User: The target is a putative DNA binding domain protein of the excisionase family, from Acidimicrobiales, possibly just one domain of it.

Target sequence: MVYLFRYTRNMSAAELISSRRRELGLSQGQLAELTATSRERINTYERGHVSPRTDTLARVMQAMQVDLAAIPAMTFEERRSIALSTAVAEKLRSDPTKVIAKARENIASMRLVGRHEQPWVDVWESLLDLGPGPVGSLLTSADQFARDLRQSSPFAGVLTEDERRRAVSGLRR

Starting minibinder, 66 residues: DIVEEKEFEVSYRGVRSVRIVRYSDGTVKATLRYDDGSEEEYIFTAPIRSPIVVLVQIVKILKYRR

The predicted pose of the binder on its target:
Amino acid sequence: MVYLFRYTRNMSAAELISSRRRELGLSQGQLAELTATSRERINTYERGHVSPRTDTLARVMQAMQVDLAAIPAMTFEERRSIALSTAVAEKLRSDPTKVIAKARENIASMRLVGRHEQPWVDVWESLLDLGPGPVGSLLTSADQFARDLRQSSPFAGVLTEDERRRAVSGLRR
Amino acid sequence: DIVEEKEFEVSYRGVRSVRIVRYSDGTVKATLRYDDGSEEEYIFTAPIRSPIVVLVQIVKILKYRR
């Protein structure tokens, strides 16, 4: 099963059908048989000439072991959080030493004032130890673990106030 | 069958990259490549969905191995 990220990023019905079919190694004819439709109709959908109705798309994808779901649109706060995290990732790319040093400084502060174990701090420290690649990937990842971990982000002070304003300036409520 | 594949450039205890492959049965394989070109594999049979979680486990393994 190709997981959520491959299917959620601005994919058309054509791209959804074609990508999953090829992933399973199915011909258009084989998919047509599984879905009680014609090969010509499958090909038409995959070329993008005609969009299937929602019920048809769901049936075709379900025959390929994919359930379609409506996902609530992100809130403004969620979009703002992603924009800020992306800006940190951009700064990490241009000045990794400075960004990582600031994050380690913040982690040290977090450990000094914490009254309880903070396992998320250990996770961030492990990623920083691996280097800027994994850190950058986490900052821009859509997976749920990454989203949860970013709630405890050690990057306070990395962005200036002007950088924060620029990062969120295009967002609409 | 491979469901997901991700590769990370790293710099930790001689490891320069970690390639993570997730299979349809839920198995996850992490291949560590070292600076000298040697490789090491770790297999996780628990259904770990996040490649970041795999990286954290790798750091734990390397940290406590002597």

What is the site like?

Expert: It is a mostly helical surface, with a hydrophobic patch formed by the target's Val123, Leu127, Leu130, Pro134, Leu138 and Phe145, alongside the polar Ser126, Asp129, Ser137 and Asp143. The binder meets it with its first strand, two loops and its helix. Residues numbered above 66 are always the target's, and lower ones are the binder's unless I say otherwise. However plausible they seem, all the structures and binding effects here are computed, not measured.

User: The first step makes two swaps, F8I and R49Y. What happens?

Expert: Phe8, on the first strand, rests against the target's Pro134 and Ser137, while the loop residue Arg49 grazes the target's Met1 and Tyr3. The variant scores far below the start, which remains the current lead. Ile8 keeps only Pro134, and Tyr49 finds no lasting partner. Isoleucine may cover this surface less well than a broad ring, though the two swaps are not separated.

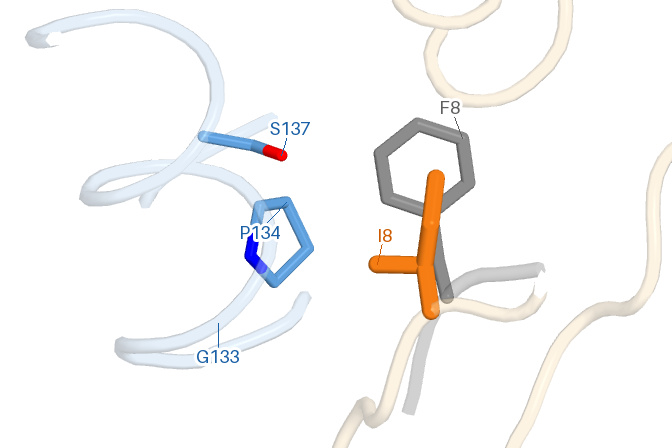
F8I beside target Gly133, Pro134 and Ser137, with the old side chain gray, the new one orange and target residues blue. Here and below, any dashes link polar atoms that lie close in one sampled model; the text follows the consensus of the predictions, so the two can differ.

User: What about V10Y with R49M?

Expert: Val10 sits in a loop against the target's Leu130 and Pro134, and Arg49 is peripheral. This pair is predicted to impair binding severely, so it is dropped. No reliable bound arrangement emerges. Tyrosine may be too bulky for the space valine fills.

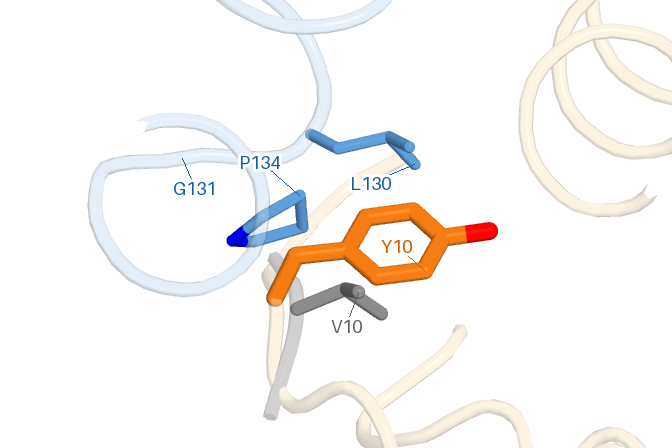
V10Y laid onto the earlier design's pose, near target Leu130, Gly131 and Pro134.

User: And F8I, Y12R, R49V and I52M together?

Expert: Phe8 and Arg49 sit as before. Tyr12 lies in a loop against the target's Asp129 and Leu130, and Ile52, on the helix, nestles among Leu127, Leu138 and Phe145. The result is far inferior by the score, and the start stays. The binder cannot be placed with confidence, perhaps because three packing residues change at once.

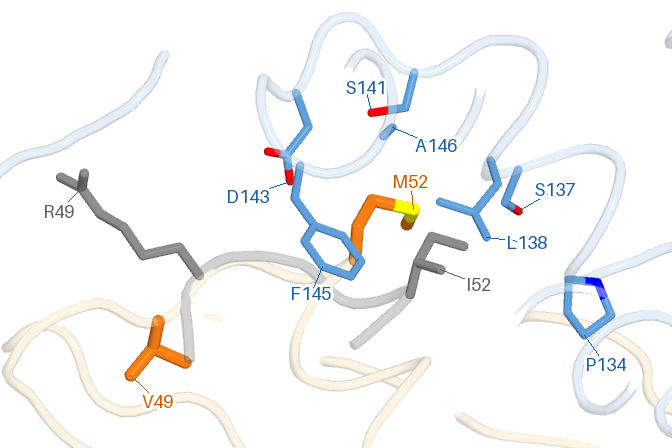
I52M and R49V, with target residues including Leu138, Asp143 and Phe145.

User: How does Y12R fare with just R49K?

Expert: This replaces the ring touching the target's Asp129 and Leu130 while keeping a positive charge at the marginal position 49. It is computed to be highly unfavorable and is not kept. There is no dependable pose to inspect. Since R49K is conservative, losing the tyrosine is the likelier cause, even though arginine could in principle pair with Asp129.

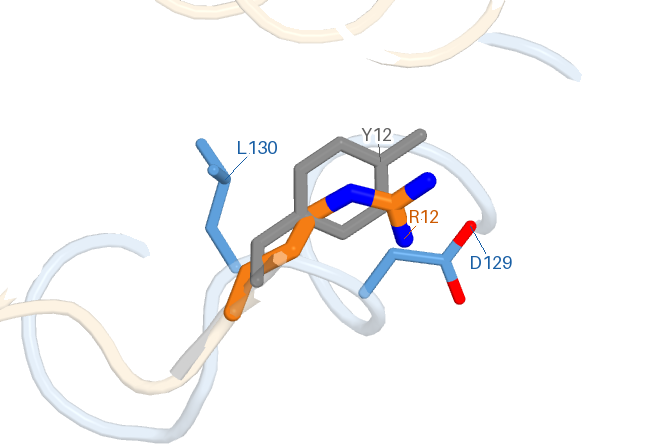
Y12R next to target Asp129 and Leu130.

User: What do K6H, V10L, V53W and L55F do?

Expert: Lys6, on the first strand, skims the target's Ser137. Val10 and the helix residue Leu55 both touch Leu130 and Pro134, and Val53, also helical, meets Phe145. The variant scores about level with the current lead, which stays. The binder sits differently, however. His6 hydrogen-bonds to Asp143 and touches Gln144 and Phe145, while Leu10 meets Pro134 and makes a backbone hydrogen bond to Ser137. Phe55 lies against Val123, Leu127 and Phe145, and Trp53 has no stable contact. This looks like an alternative fit with no net gain.

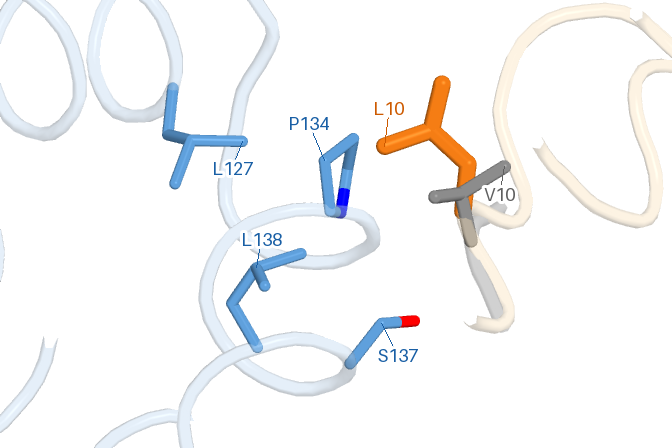
V10L with the old binder laid onto the new pose, near target Leu127, Pro134, Ser137 and Leu138.

User: What comes of S11D, R49P, V53M and Y64R?

Expert: Ser11, in a loop, shares a backbone-to-backbone hydrogen bond with the target's Leu130. Arg49 is at the fringe, Val53 touches Phe145, and Tyr64 on the helix has no steady partner. This design is expected to be a stronger binder and becomes the current lead, with all four swaps.

Asp11 keeps the backbone bond, Met53 stays on Phe145, and Pro49 and Arg64 make no lasting contact. Elsewhere, Leu55 gains Leu127, Val56 gains Ser126, and Lys63 forms a salt bridge with Asp129. The helix seems to settle more fully onto the target, but no single swap can take the credit.

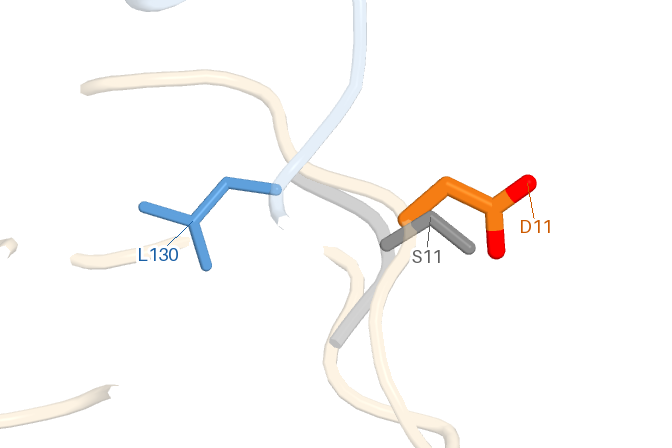
S11D beside target Leu130.

User: From there, what about E9I and L55G?

Expert: Glu9, on the first strand, only brushes the target's Gly133 and Pro134, whereas Leu55 spans Leu127, Leu130 and Pro134. The pair scores far below the current lead and is discarded. Ile9 remains marginal, Gly55 hardly reaches Leu130, and Ile52 loses Phe145. Glycine probably does the damage, since it removes a hydrophobic side chain and tends to destabilize helices.

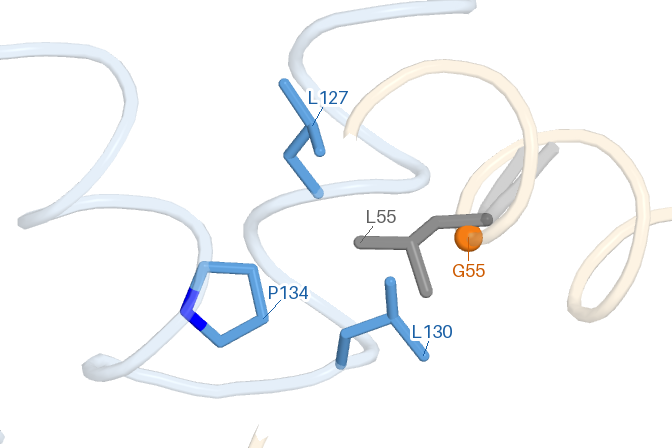
L55G among target Leu127, Leu130 and Pro134.

User: How about F8M, E9D, I52R and V59I?

Expert: Phe8 covers the target's Pro134 and Ser137, with Glu9 at the edge. Ile52 touches Leu127, Leu138 and Phe145, and Val59, further along the helix, meets Ser126 and Leu130. A much weaker binder is expected, so nothing carries forward. No convincing complex is predicted. Putting a charged arginine among hydrophobic residues is one plausible cause.

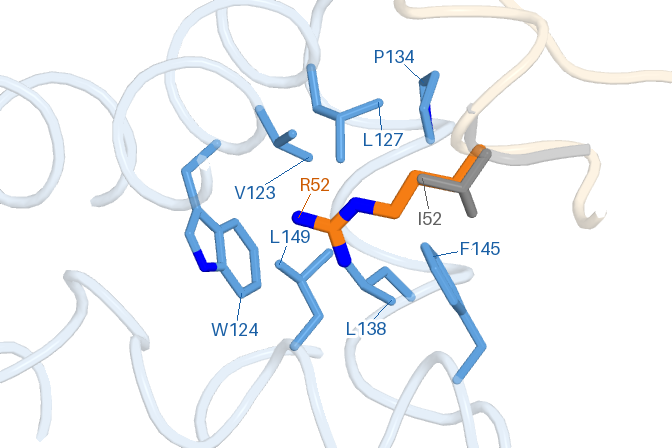
I52R laid onto the earlier design's pose, with target residues including Leu127, Leu138 and Phe145.

User: The next step has D11S, I52T, V56I and V59I. How does it compare?

Expert: Asp11 holds the backbone bond to the target's Leu130, and Ile52 sits in the hydrophobic patch. Val56 touches Val123, Ser126 and Leu127, and Val59 touches Ser126 and Leu130. By the score, the variant is far inferior, and the current lead stands.

Ser11, Thr52 and Ile59 keep their predecessors' partners, but Ile56 trades Ser126 and Leu127 for Phe145. Leu55 also loses Leu127, and Ser50 loses its contact with Phe145. The larger isoleucines may nudge the helix out of place, while threonine offers less hydrophobic surface.

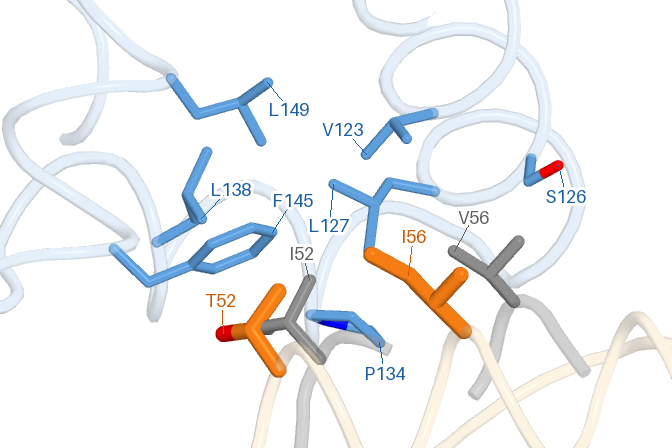
I52T and V56I, with target residues including Val123, Ser126, Leu127 and Phe145.

User: And E9S, V10T, Y12L and L55I?

Expert: Glu9 is peripheral, but Val10, Tyr12 and Leu55 all gather around the target's Leu130. The set is computed to be strongly unfavorable and is left behind. Without a trustworthy pose, I can only suggest that added polarity and altered shapes spoil the fit around that leucine.

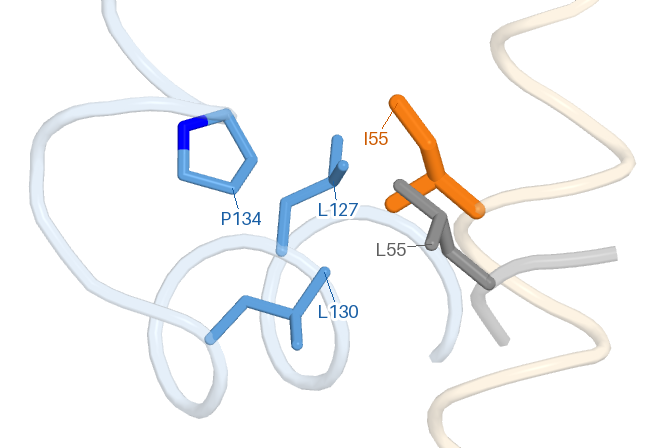
L55I near target Leu127, Leu130 and Pro134.

User: What if the swaps are only E9V and V10L?

Expert: Glu9 skims the target's Gly133 and Pro134, and Val10 presses against Leu130 and Pro134. Binding is predicted to be greatly impaired, so both original residues stay. The binder's placement is uncertain. Leucine may crowd this spot: its earlier, neutral appearance comes with other swaps and a different pose. An effect of E9V cannot be excluded.

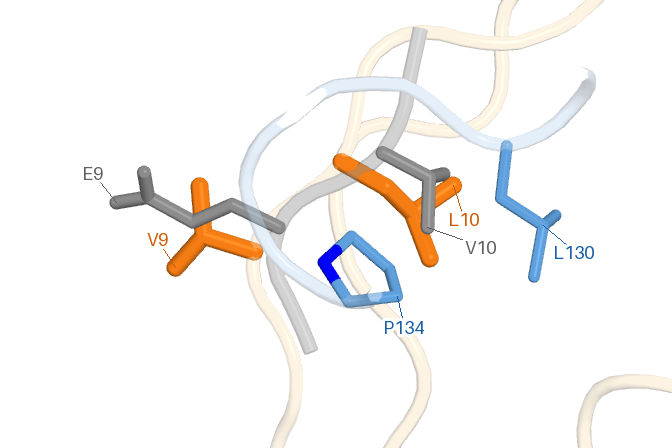
V10L and E9V by target Leu130 and Pro134.

User: What happens with I52Y and Q57E?

Expert: Ile52 contacts the target's Leu127, Leu138 and Phe145, while Gln57, on the same helix, has no regular partner. The pair scores above the current lead and replaces it.

Tyr52 hydrogen-bonds to the backbones of Ser137 and Leu138 and to the Ser137 side chain. It lies against both residues, as well as Ser141, Asp143, Phe145 and Ala146. Ser50 regains the hydrogen bond to Asp143 seen at the start, and Glu57 stays off the interface. Tyrosine plausibly suits this spot by offering a ring to the hydrophobic residues and a hydroxyl to the polar groups beside them, although Q57E may contribute too.

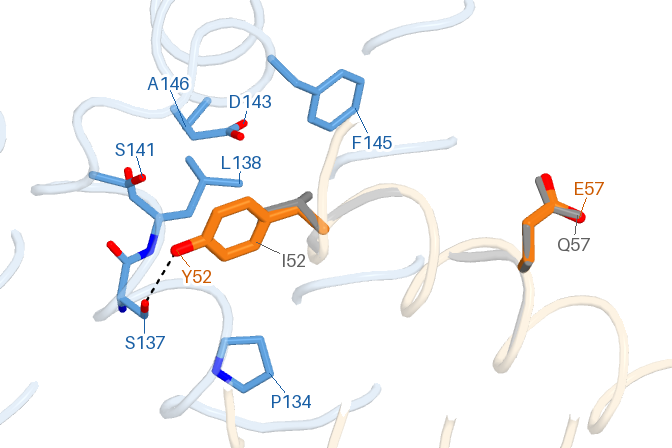
I52Y and Q57E with the old binder laid onto the new pose, showing target residues including Ser137, Leu138 and Phe145.

User: How do V3I, E9D, S24A and R66Q fare?

Expert: Val3 on the first strand and the loop residues Ser24 and Arg66 have no steady contact, and Glu9 just grazes the target's Gly133 and Pro134. The swaps are computed to be roughly neutral and are not adopted. The new residues engage the target as little as the old, which probably explains it.

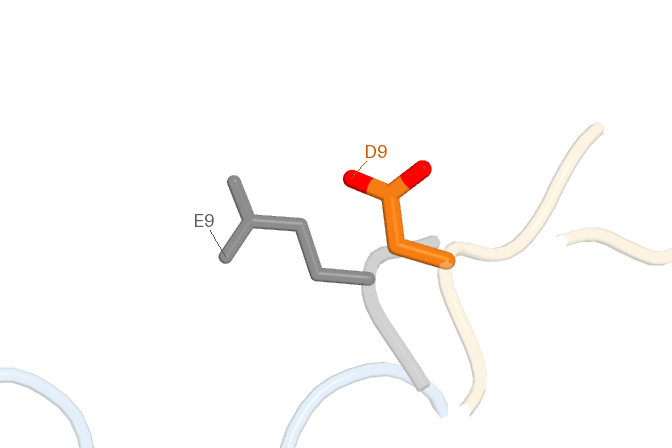
E9D, with no target residue close enough to draw.

User: And V3I with E9D on their own?

Expert: Again, Val3 is off the interface and Glu9 at its rim. The score is essentially unchanged, as is the current lead. Ile3 finds no partner, and Asp9 still brushes the target's Gly133 and Pro134, so these conservative changes appear tolerated.

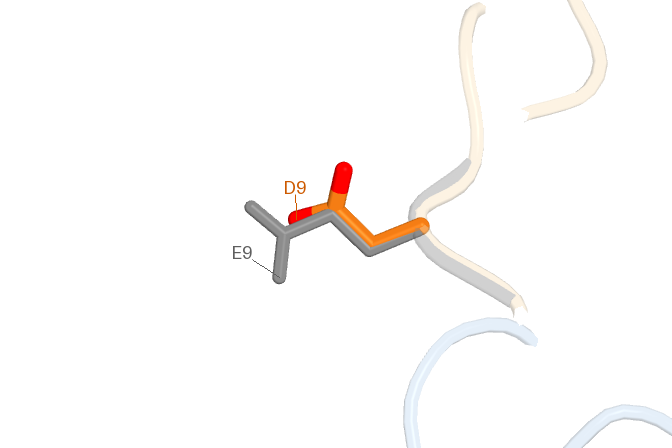
E9D, without any target residue near enough to show.

User: What about E9L, P49M, Y52R and V56W?

Expert: Glu9 is marginal, and Pro49 lightly touches the target's Asp143. Tyr52 holds the hydrogen bonds to Ser137 and Leu138, and Val56 fits against Ser126 and Leu127. This variant is expected to be a far weaker binder and is set aside. No credible pose results. Arginine probably cannot reproduce the tyrosine's fit, and tryptophan may be too large for position 56.

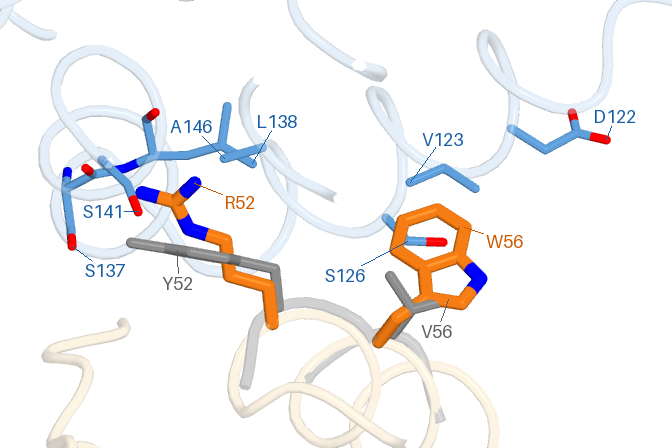
Y52R and V56W laid onto the earlier design's pose, with target residues including Val123, Ser126, Ser137 and Leu138.

User: How does E9D do with I58V?

Expert: Glu9 borders the target's Gly133 and Pro134, and Ile58, on the helix, has no consistent target contact. The pair scores about the same as the current lead, which is retained. Asp9 stays at the rim and Val58 makes no lasting contact, so the interface seems undisturbed.

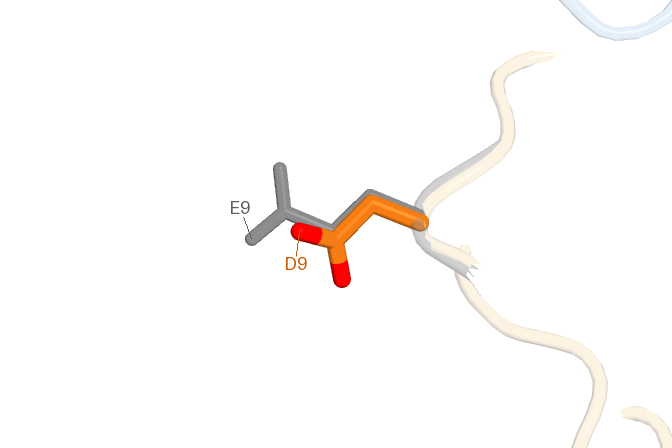
E9D, with no target residue in drawing range.

User: And R22K, S50N, Y52I and V59F?

Expert: Arg22, on the second strand, is off the interface. Ser50, in a loop, hydrogen-bonds to the target's Asp143 and touches Phe145. Tyr52 bonds to Ser137 and Leu138, and Val59 meets Ser126 and Leu130. The combination scores far below the current lead and is dropped, with no reliable pose to read. Isoleucine cannot make the tyrosine's side-chain hydrogen bonds, but earlier leads accommodate it, so the bulk of Phe59 or the change at 50 probably adds to the loss.

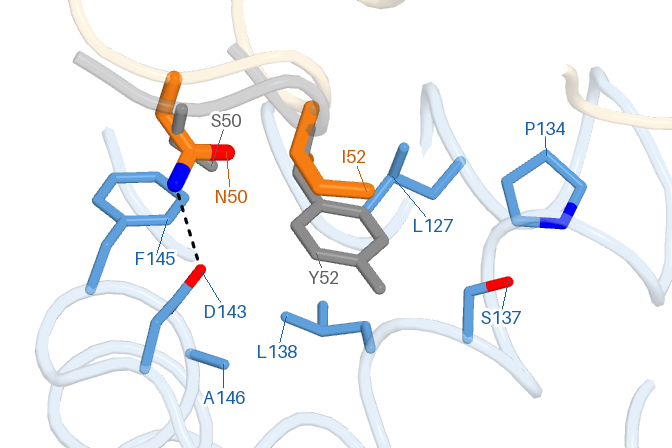
Y52I and S50N, with target residues including Ser137, Leu138, Asp143 and Phe145.

User: Which design is best overall?

Expert: It is the one carrying S11D, R49P, V53M and Y64R, followed by I52Y and Q57E. It scores far above the start, and its interface is predicted with confidence.

Final sequence: DIVEEKEFEVDYRGVRSVRIVRYSDGTVKATLRYDDGSEEEYIFTAPIPSPYMVLVEIVKILKRRR

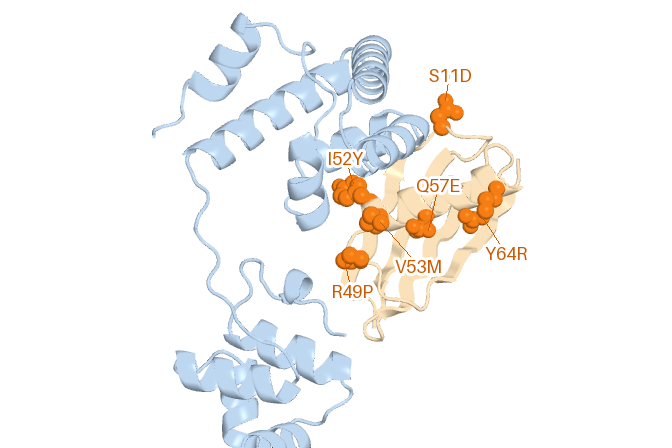
The whole final complex, with the target pale blue, the binder pale orange and side chains that differ from the start as orange spheres.

User: So what does this target want from a binder?

Expert: The predictions favor closely fitted hydrophobic cover over the target's Leu127, Leu130 and Pro134. The binder supplies it with aromatic rings at 8 and 12, leucine at 55, and compact valines at 10, 56 and 59. Near the target's Phe145, they favor methionine at 53 and tyrosine at 52, which both packs and hydrogen-bonds, though each arrives with other swaps.

Polar contacts complete the modelled interface: the backbone of Asp11 with Leu130, Ser50 with Asp143, and Lys63 with Asp129. Mild changes at binder positions 3, 9, 24, 58 and 66 seem to matter little.

The warnings are inferences from combined swaps. The predictions disfavor arginine or threonine at 52, glycine at 55, losing either ring at 8 or 12, and, in this pose, enlarging the valines at 10, 56 and 59.